The surface covered by this antibody Fv lies on a Roadblock/LAMTOR2 domain-containing protein from unclassified Candidatus Melainabacteria. It spans the target's N-terminal helix, its C-terminal helix and tail, and a neighbouring patch of loop and strand. Every structure and binding outcome described here was computed, and none was measured.

Target sequence: MISEDKTSEILNQFLDENINGIVNVAGVDLIYFLDDNYQIVKEQNITDSPNYLEQIQNIIKSACLNESFGFYLKPFHTCTLLNENGLIIISKLTLSENLYMVIIAGENEPVDLINLMKTCKEVRVKYEDFLTGGR

Starting Fv: VH: EVQLQQFGAELVKPGASVKISCKASGYTIGSSRMDWVKQSHGKSLEWIGDINLVKGTTVYNQKFKGKATLTVDKSSSTAYMELRSLTSEDTAIYYCARYLGRLLDHWGQGTSVTVSS VL: DIVMTQSPSSLSVSAGEKVTMSCKSSQSLYDDKKGTDWIAWYQQKPGQPPKLLISGYVPSFSGVPDRFTGSGSGTDFTLTISSVQAEDLAVYYCQNTYDPVLTFGAGTKLELK

Computed backbone of the complex, before any changes:
Amino acid sequence: MISEDKTSEILNQFLDENINGIVNVAGVDLIYFLDDNYQIVKEQNITDSPNYLEQIQNIIKSACLNESFGFYLKPFHTCTLLNENGLIIISKLTLSENLYMVIIAGENEPVDLINLMKTCKEVRVKYEDFLTGGR
Amino acid sequence: EVQLQQFGAELVKPGASVKISCKASGYTIGSSRMDWVKQSHGKSLEWIGDINLVKGTTVYNQKFKGKATLTVDKSSSTAYMELRSLTSEDTAIYYCARYLGRLLDHWGQGTSVTVSS
Amino acid sequence: DIVMTQSPSSLSVSAGEKVTMSCKSSQSLYDDKKGTDWIAWYQQKPGQPPKLLISGYVPSFSGVPDRFTGSGSGTDFTLTISSVQAEDLAVYYCQNTYDPVLTFGAGTKLELK
């Protein structure tokens, strides 16, 4: 269920380049990029993880990325959920919410969490520049 | 697939204004910017400016401020460019194009504007 | 604004020949963060709009024939067509993608003998 019809070749190249950076981080198992209808734009399954799409969609709909937190100065862009089995990072790549990055990690080996969070920030910064082109 | 639909040709008199359209469809995720480019006979391509099809915000090449006005009808995803106070120097083909990743990756067919007395 | 200067203004070649054309920028297009140059090439066939051909130095789109390649560094860039075909007859424009104010070269017209 990849939404390949919505992916331009330029956007696809951008996503592939950033996936290559993310897969080098220790402990990463699965990467989704989702559209604003929570459908897969691109997927990289590194460790043959199960299909988590429905559960991820439910988390996004109910999770901490709501703009209703009135006393914070800026909307949240990233939600990180951990349990004993691993972690899930859900990140809006822009404030417009038209592309989500989801990373599942720690199911098979320990996560290099500091490096992962740094990599996620780099992807968000690159995506903002990719969209705006300095404008 | 991104499709940018432009129409026909405009024959107009000096001093008049013209408003040309570009209807966008099939825009990909994260892409909301449409650029306008002028191509005069015997001259290169000149960037006029862009408009965000969702927000309606604009950026102009300084050379074209006062000459061109960019607007959008968000409900139909149709962008418009109005050129005012036309002179023979405005005779050109005017393209709309999708701006993404600092590239113009999809182009309309162009609207030919001819300014003659 | 960054000035893009293309040469030659026209080329006339036989089918199957290798063609090169030059583009020079008035300042470096190299970006340390990207690790490469912000350059692009467009092809415009008669009666058609321009078409994005090359981003950076290699064809970046599946529809671009392998015979098209870009090369260069800093301020000097080259578009190469390894074996010219009849459908390659067009004007080729280089573009700076470094500056949000887009500027294009004057074009190189490719004609078949």

Numbering runs sequentially along each chain. Antibody residues are marked HC (heavy chain) or LC (light chain), and unmarked residues belong to the target. The parent sequence is the best design so far, against which each new one was compared.

Design 1 combined HC Ile29→Thr and HC Asp50→Arg, and predicted affinity fell sharply. The complex could not be modelled with confidence. In the parent sequence, HC Ile29 in CDR-H1 packed against Asp35, Val41 and Leu99, while HC Asp50 in CDR-H2 formed a salt bridge with Arg135. Threonine offers less hydrophobic surface, and arginine would face a like charge, so either may have hurt.

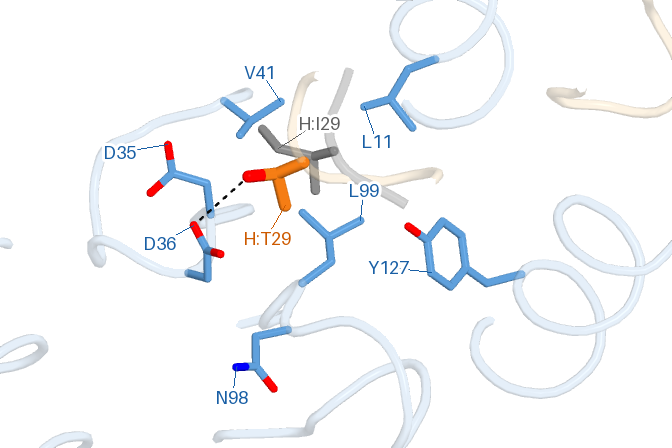
HC Ile29→Thr near target Asp35, Val41 and Leu99, with the old side chain gray, the new one orange and target residues blue. In every panel, a dashed line is a polar contact in that particular model; the description keeps to bonds found in a majority of the models.

With HC Ser32→Leu, HC Arg33→Glu and LC Asp32→Ser, design 2 outperformed the start in silico and became the parent sequence. HC Leu32 packed on Leu131, where serine had made no steady contact, a plausible hydrophobic gain. HC Glu33, like the arginine before it, only grazed the target, and LC position 32 remained out of contact. The pose also shifted, HC Ile29 reaching Leu11 and LC Lys34 pairing with Glu17, so no single substitution could be credited.

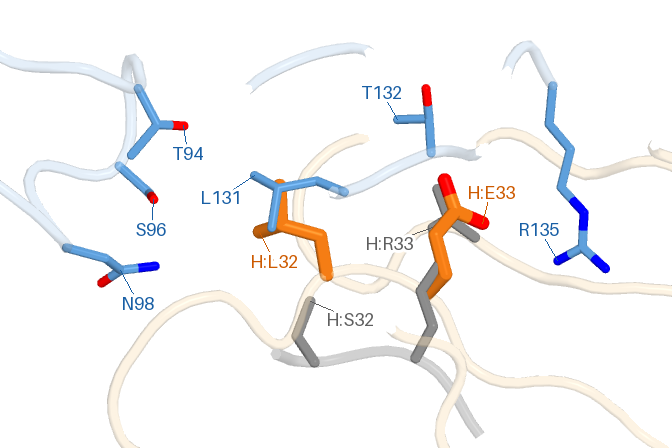
HC Arg33→Glu and HC Ser32→Leu, with target Leu131, Thr132 and Arg135.

Design 3 carried HC Asp50→Ala and HC Arg102→Ile. Predicted affinity decreased greatly, and no reliable pose emerged. HC Arg102 in CDR-H3 had only brushed Asp129, Phe130 and Gly133, making the removal of the charge that paired with Arg135 the likelier cause.

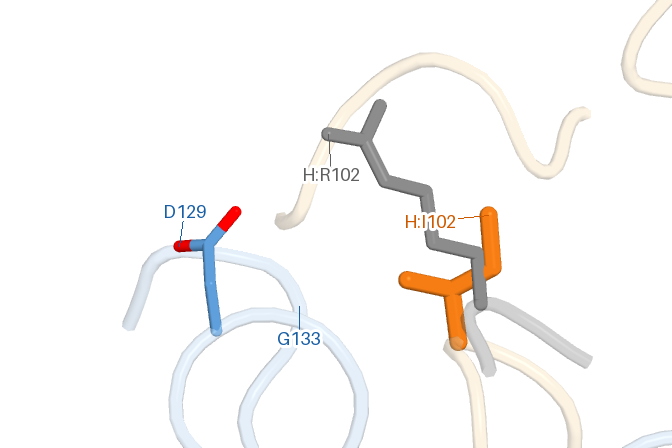
HC Arg102→Ile beside target Asp129 and Gly133.

HC Asp50→Gly, HC Tyr99→Asn and LC Pro100→Gly made up design 4, which underperformed badly in silico. Its placement on the target was uncertain. All three original residues had engaged Arg135, through a salt bridge, ring packing and a backbone hydrogen bond respectively. Smaller side chains and a more flexible CDR-L3 probably left the target's tail poorly supported.

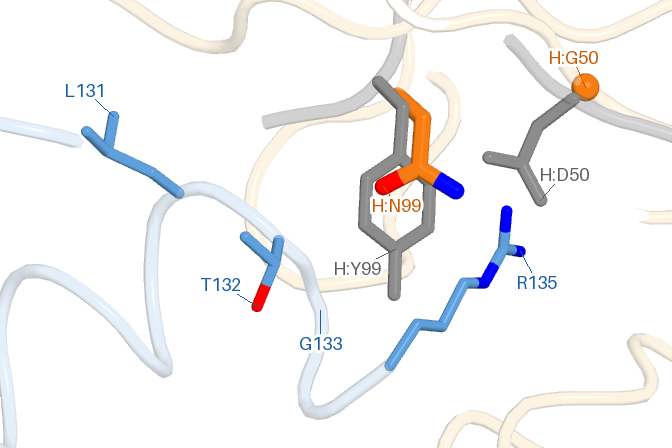
HC Tyr99→Asn and HC Asp50→Gly, with target Thr132, Gly133 and Arg135.

In design 5, HC Ile29→Asp, LC Pro100→Tyr and LC Leu102→Gln lowered predicted affinity. HC Asp29 gave up packing on Leu11, Asp35, Val41 and Leu99 for one backbone hydrogen bond to Tyr127, and a carboxylate seems ill suited to that largely hydrophobic patch. LC Tyr100 packed on Arg135 in place of the backbone hydrogen bond, while LC Gln102 stayed peripheral. HC Leu32 also lost Leu131.

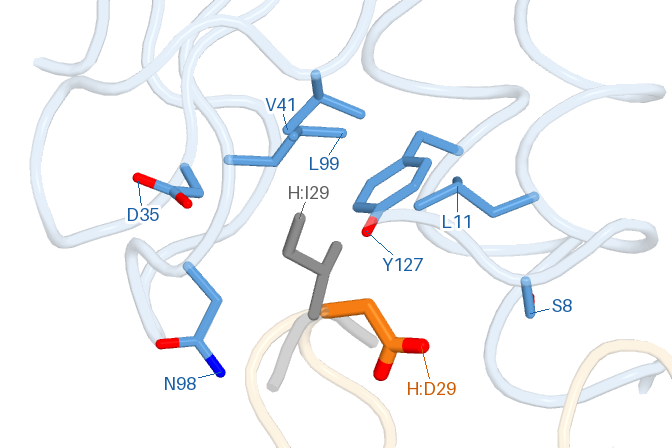
HC Ile29→Asp among target Leu11, Asp35, Val41, Leu99 and Tyr127.

Design 6 brought together HC Leu100→Asp, LC Pro100→Tyr and LC Leu102→Asp, and predicted affinity dropped steeply. No trustworthy pose was found. HC Leu100 had packed against Ile10 and Phe130, bridging the two helices, and burying a charge there would be costly. The LC tyrosine had still allowed a pose in design 5, which cast more suspicion on the aspartates.

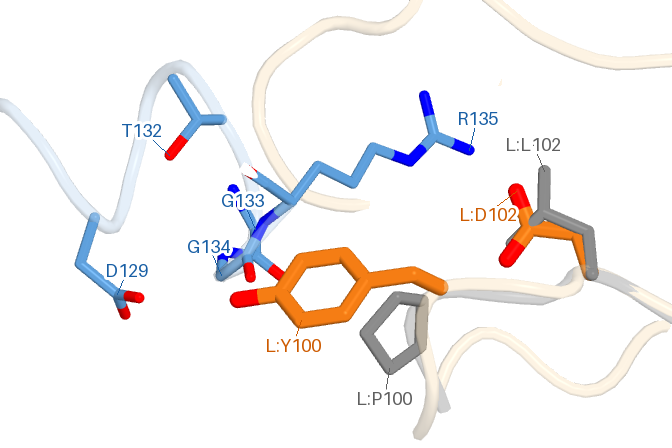
LC Pro100→Tyr and LC Leu102→Asp laid onto the earlier design's pose, near target Gly134 and Arg135.

For design 7, the substitutions were HC Ser31→Gly and LC Ile39→Leu. Predicted affinity rose, and both were carried forward. Neither position touched the target steadily before or after, so their contacts did not explain the gain. An effect on the shape of CDR-H1 or CDR-L1 was possible.

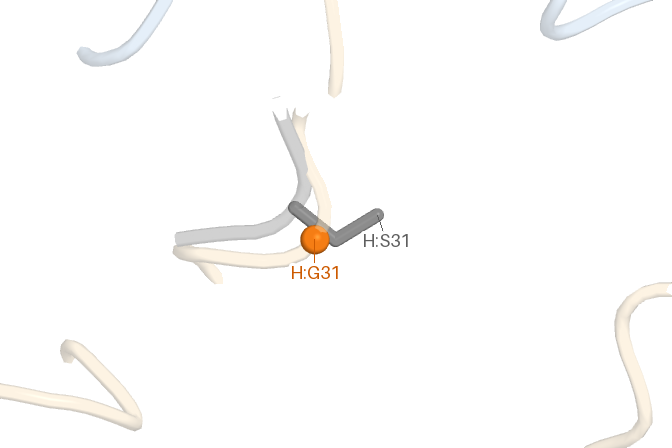
HC Ser31→Gly, with no target residue close enough to be drawn.

Design 8, with HC Asp35→Pro, LC Tyr57→Phe and LC Pro59→Met, underperformed the new parent sequence by a wide margin in silico. HC Asp35 lost its salt bridge to Arg135, as did HC Glu33, which had formed one in that parent. In CDR-L2, LC Phe57 still packed on the target but lacked the hydroxyl for hydrogen bonds to Glu17 and the Phe14 backbone. LC Met59 made no steady contact. Polar links had thus gone on both sides of the interface.

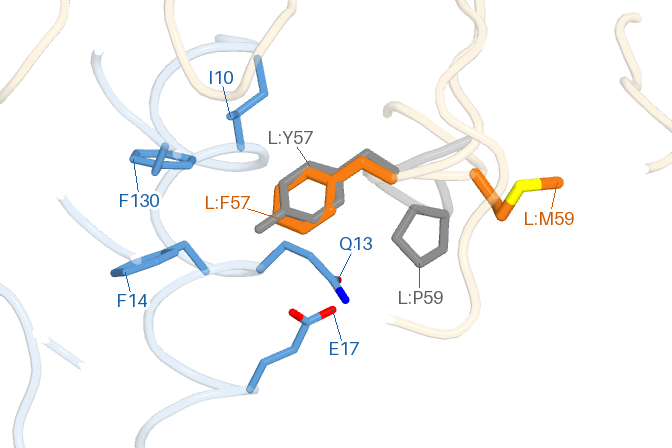
LC Tyr57→Phe and LC Pro59→Met, with target Gln13, Phe14, Glu17 and Phe130.

Design 9 introduced HC Ile29→Met, HC Lys55→Ser and HC Gly101→Met, and predicted affinity decreased sharply. The substituted residues' contacts offered little explanation. HC Met29 kept its packing and added Asn98, HC Ser55 stayed out of contact, and HC Met101 retained the backbone hydrogen bond with Phe130 while also packing on it. However, LC Tyr57 lost Phe130 and LC Phe61 lost Ile10, hinting that a side chain at HC position 101 disturbed the fit.

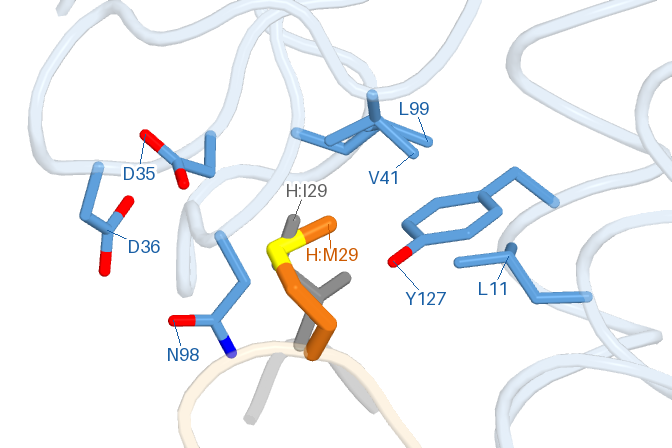
HC Ile29→Met near target Leu11, Asp35, Asn98 and Leu99.

When design 10 combined HC Ile29→Tyr, HC Asp50→Met and LC Tyr57→Lys, predicted affinity fell. HC Tyr29 preserved the isoleucine's contacts. HC Met50 packed on Arg135 but could not form a salt bridge. LC Lys57 paired with Glu17 while LC Lys34 lost that pairing, so the ring's packing on Gln13, Glu17 and Phe130 was surrendered for no net gain in salt bridges there.

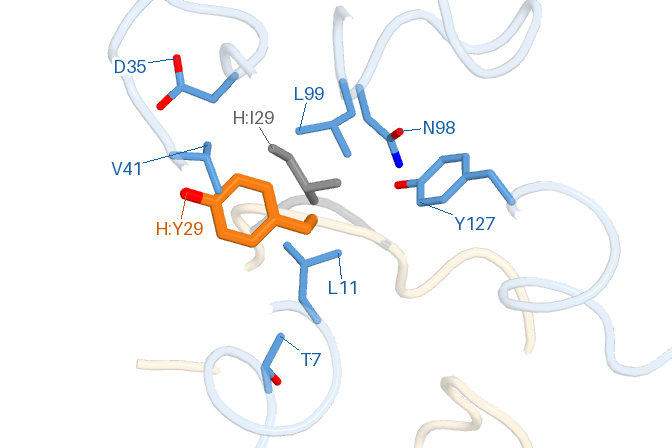
HC Ile29→Tyr beside target Leu11, Asp35 and Leu99.

Design 11 contained HC Tyr99→Ser, LC Tyr57→Phe and LC Phe61→Pro. It underperformed heavily in silico, and the model settled on no dependable pose. The substitutions removed one ring from Thr132, Gly133 and Arg135, another from Lys6, Glu9 and Ile10, and the hydroxyl that bonded to Glu17. Any of these losses could have contributed.

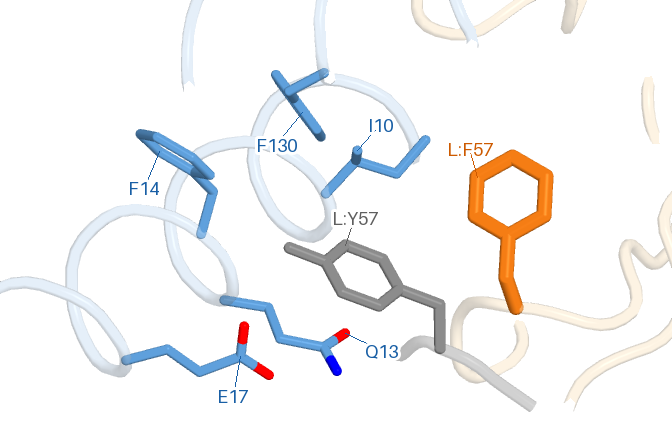
LC Tyr57→Phe with target Gln13, Phe14, Glu17 and Phe130.

HC Leu103→Tyr and LC Phe61→Met, in design 12, brought a large decrease in predicted affinity. HC Tyr103 still packed on Ile10, but LC Met61 only skimmed Glu9, where phenylalanine had lain against three helix residues. HC Leu100 and HC Asp105 also lost Ile10. The bulkier tyrosine may have crowded its neighbours, or the flexible methionine may have been a poor stand-in for a flat ring.

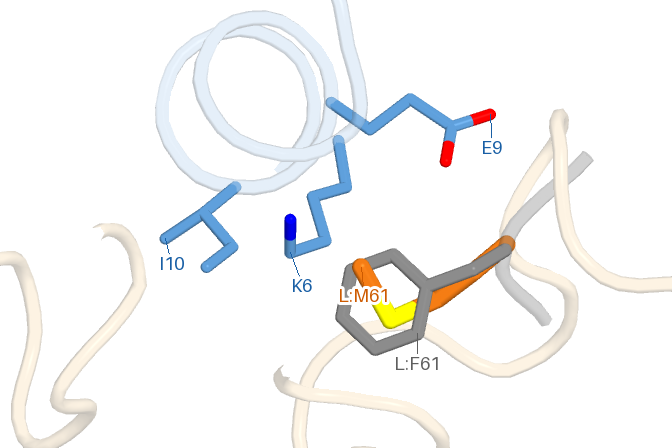
LC Phe61→Met next to target Lys6, Glu9 and Ile10.

Design 13 tested HC Gly30→Lys, HC Arg102→Tyr and LC Tyr57→Arg, and it underperformed in silico. HC Lys30 lost glycine's backbone hydrogen bond to Glu97. HC Tyr102 replaced a salt bridge to Asp129, present in this parent sequence, with a hydrogen bond and packing. LC Arg57 took over Glu17 from LC Lys34 without reproducing tyrosine's packing, much as lysine had in design 10.

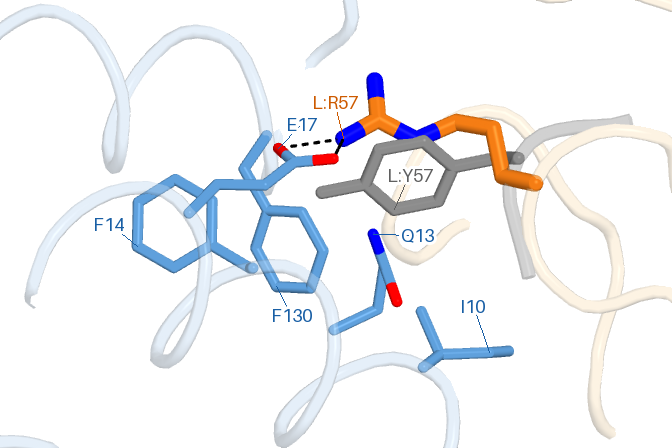
LC Tyr57→Arg near target Gln13, Glu17 and Phe130.

Design 14 made the substitutions HC Asp50→Glu, HC Lys55→Arg and LC Ser60→Tyr. Predicted affinity fell a long way, and the binding mode was left unresolved. Glutamate kept the charge but may have been too long to pair well with Arg135. Alternatively, tyrosine may not have fitted where LC Ser60 had lightly touched Glu9. HC Lys55 had made no steady contact.

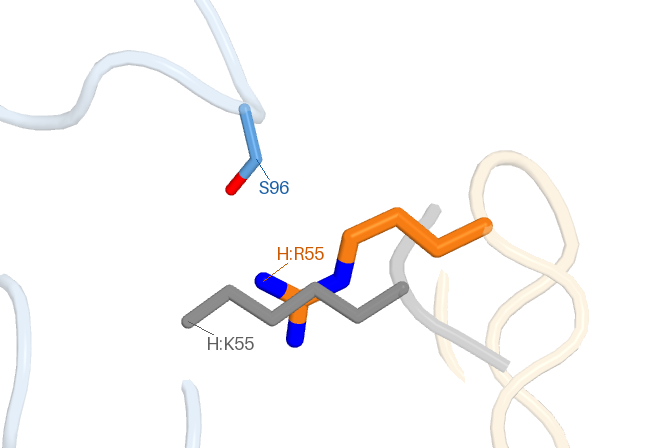
HC Lys55→Arg near target Ser96.

With HC Gly31→Tyr, HC Tyr99→Glu and LC Pro59→His, design 15 left predicted affinity essentially unchanged, and the parent sequence was kept. HC Tyr31 gained packing and a hydrogen bond with Ser8, while LC His59 made no steady contact. HC Glu99 exchanged ring packing for a salt bridge to Arg135, but HC Glu33 lost its own. Gains and losses apparently cancelled.

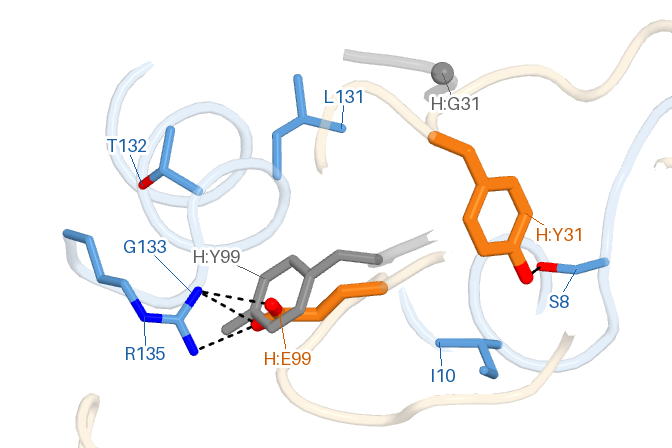
HC Tyr99→Glu and HC Gly31→Tyr, with target Ser8, Thr132, Gly133 and Arg135.

Design 16 carried HC Ile29→Tyr, HC Glu33→Arg and HC Tyr99→Phe. Predicted affinity increased, and it became the parent sequence. HC Tyr29 added Val41 to the contacts with Leu11, Asp35 and Leu99, and HC Phe99 packed on Leu131, Thr132 and Gly133. The restored HC Arg33 packed on Thr132 and hydrogen-bonded to its backbone, though it placed a like charge near Arg135. Both HC positions 33 and 35 lost their salt bridges to that arginine, while HC Asp50 kept its own. Broader packing may have outweighed the cost, but no substitution was tested alone.

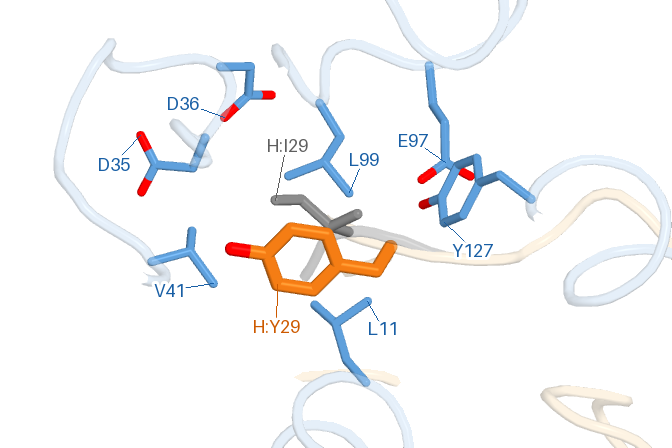
HC Ile29→Tyr among target Leu11, Asp35, Val41 and Leu99.

Design 16 was the best overall, with a confidently modelled interface and predicted affinity far above the start. It retained HC Ile29→Tyr, HC Ser31→Gly, HC Ser32→Leu, HC Tyr99→Phe, LC Asp32→Ser and LC Ile39→Leu.

Final Fv: VH: EVQLQQFGAELVKPGASVKISCKASGYTYGGLRMDWVKQSHGKSLEWIGDINLVKGTTVYNQKFKGKATLTVDKSSSTAYMELRSLTSEDTAIYYCARFLGRLLDHWGQGTSVTVSS VL: DIVMTQSPSSLSVSAGEKVTMSCKSSQSLYDSKKGTDWLAWYQQKPGQPPKLLISGYVPSFSGVPDRFTGSGSGTDFTLTISSVQAEDLAVYYCQNTYDPVLTFGAGTKLELK

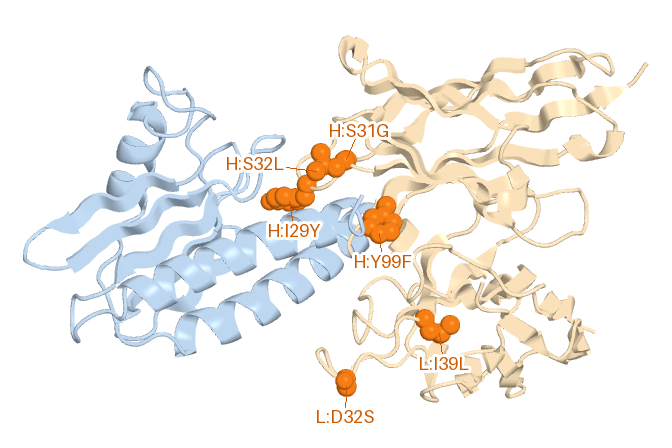
The whole final complex, with the target pale blue, the binder pale orange and side chains that differ from the start as orange spheres.

Because substitutions always came in groups, the lessons for individual positions are inferences. At the target's tail, the predictions favor HC Asp50 opposite Arg135, since every design that replaced it underperformed, even with glutamate. Around Phe130 to Gly133 they favor HC Leu32, an unchanged HC Gly101 and an aromatic ring at HC position 99, where an acid was tolerated in one combination. The Leu11, Val41 and Leu99 patch appears to suit isoleucine or tyrosine at HC position 29.

Along the N-terminal helix, the predictions favor HC Leu100, HC Leu103 and LC Phe61 around Ile10, with LC Tyr57 supplying both ring and hydroxyl and LC Lys34 pairing with Glu17. They argue against acids on the hydrophobic patches, small polar residues at HC position 99, and trading LC Tyr57 for a cation that competes for an existing salt bridge.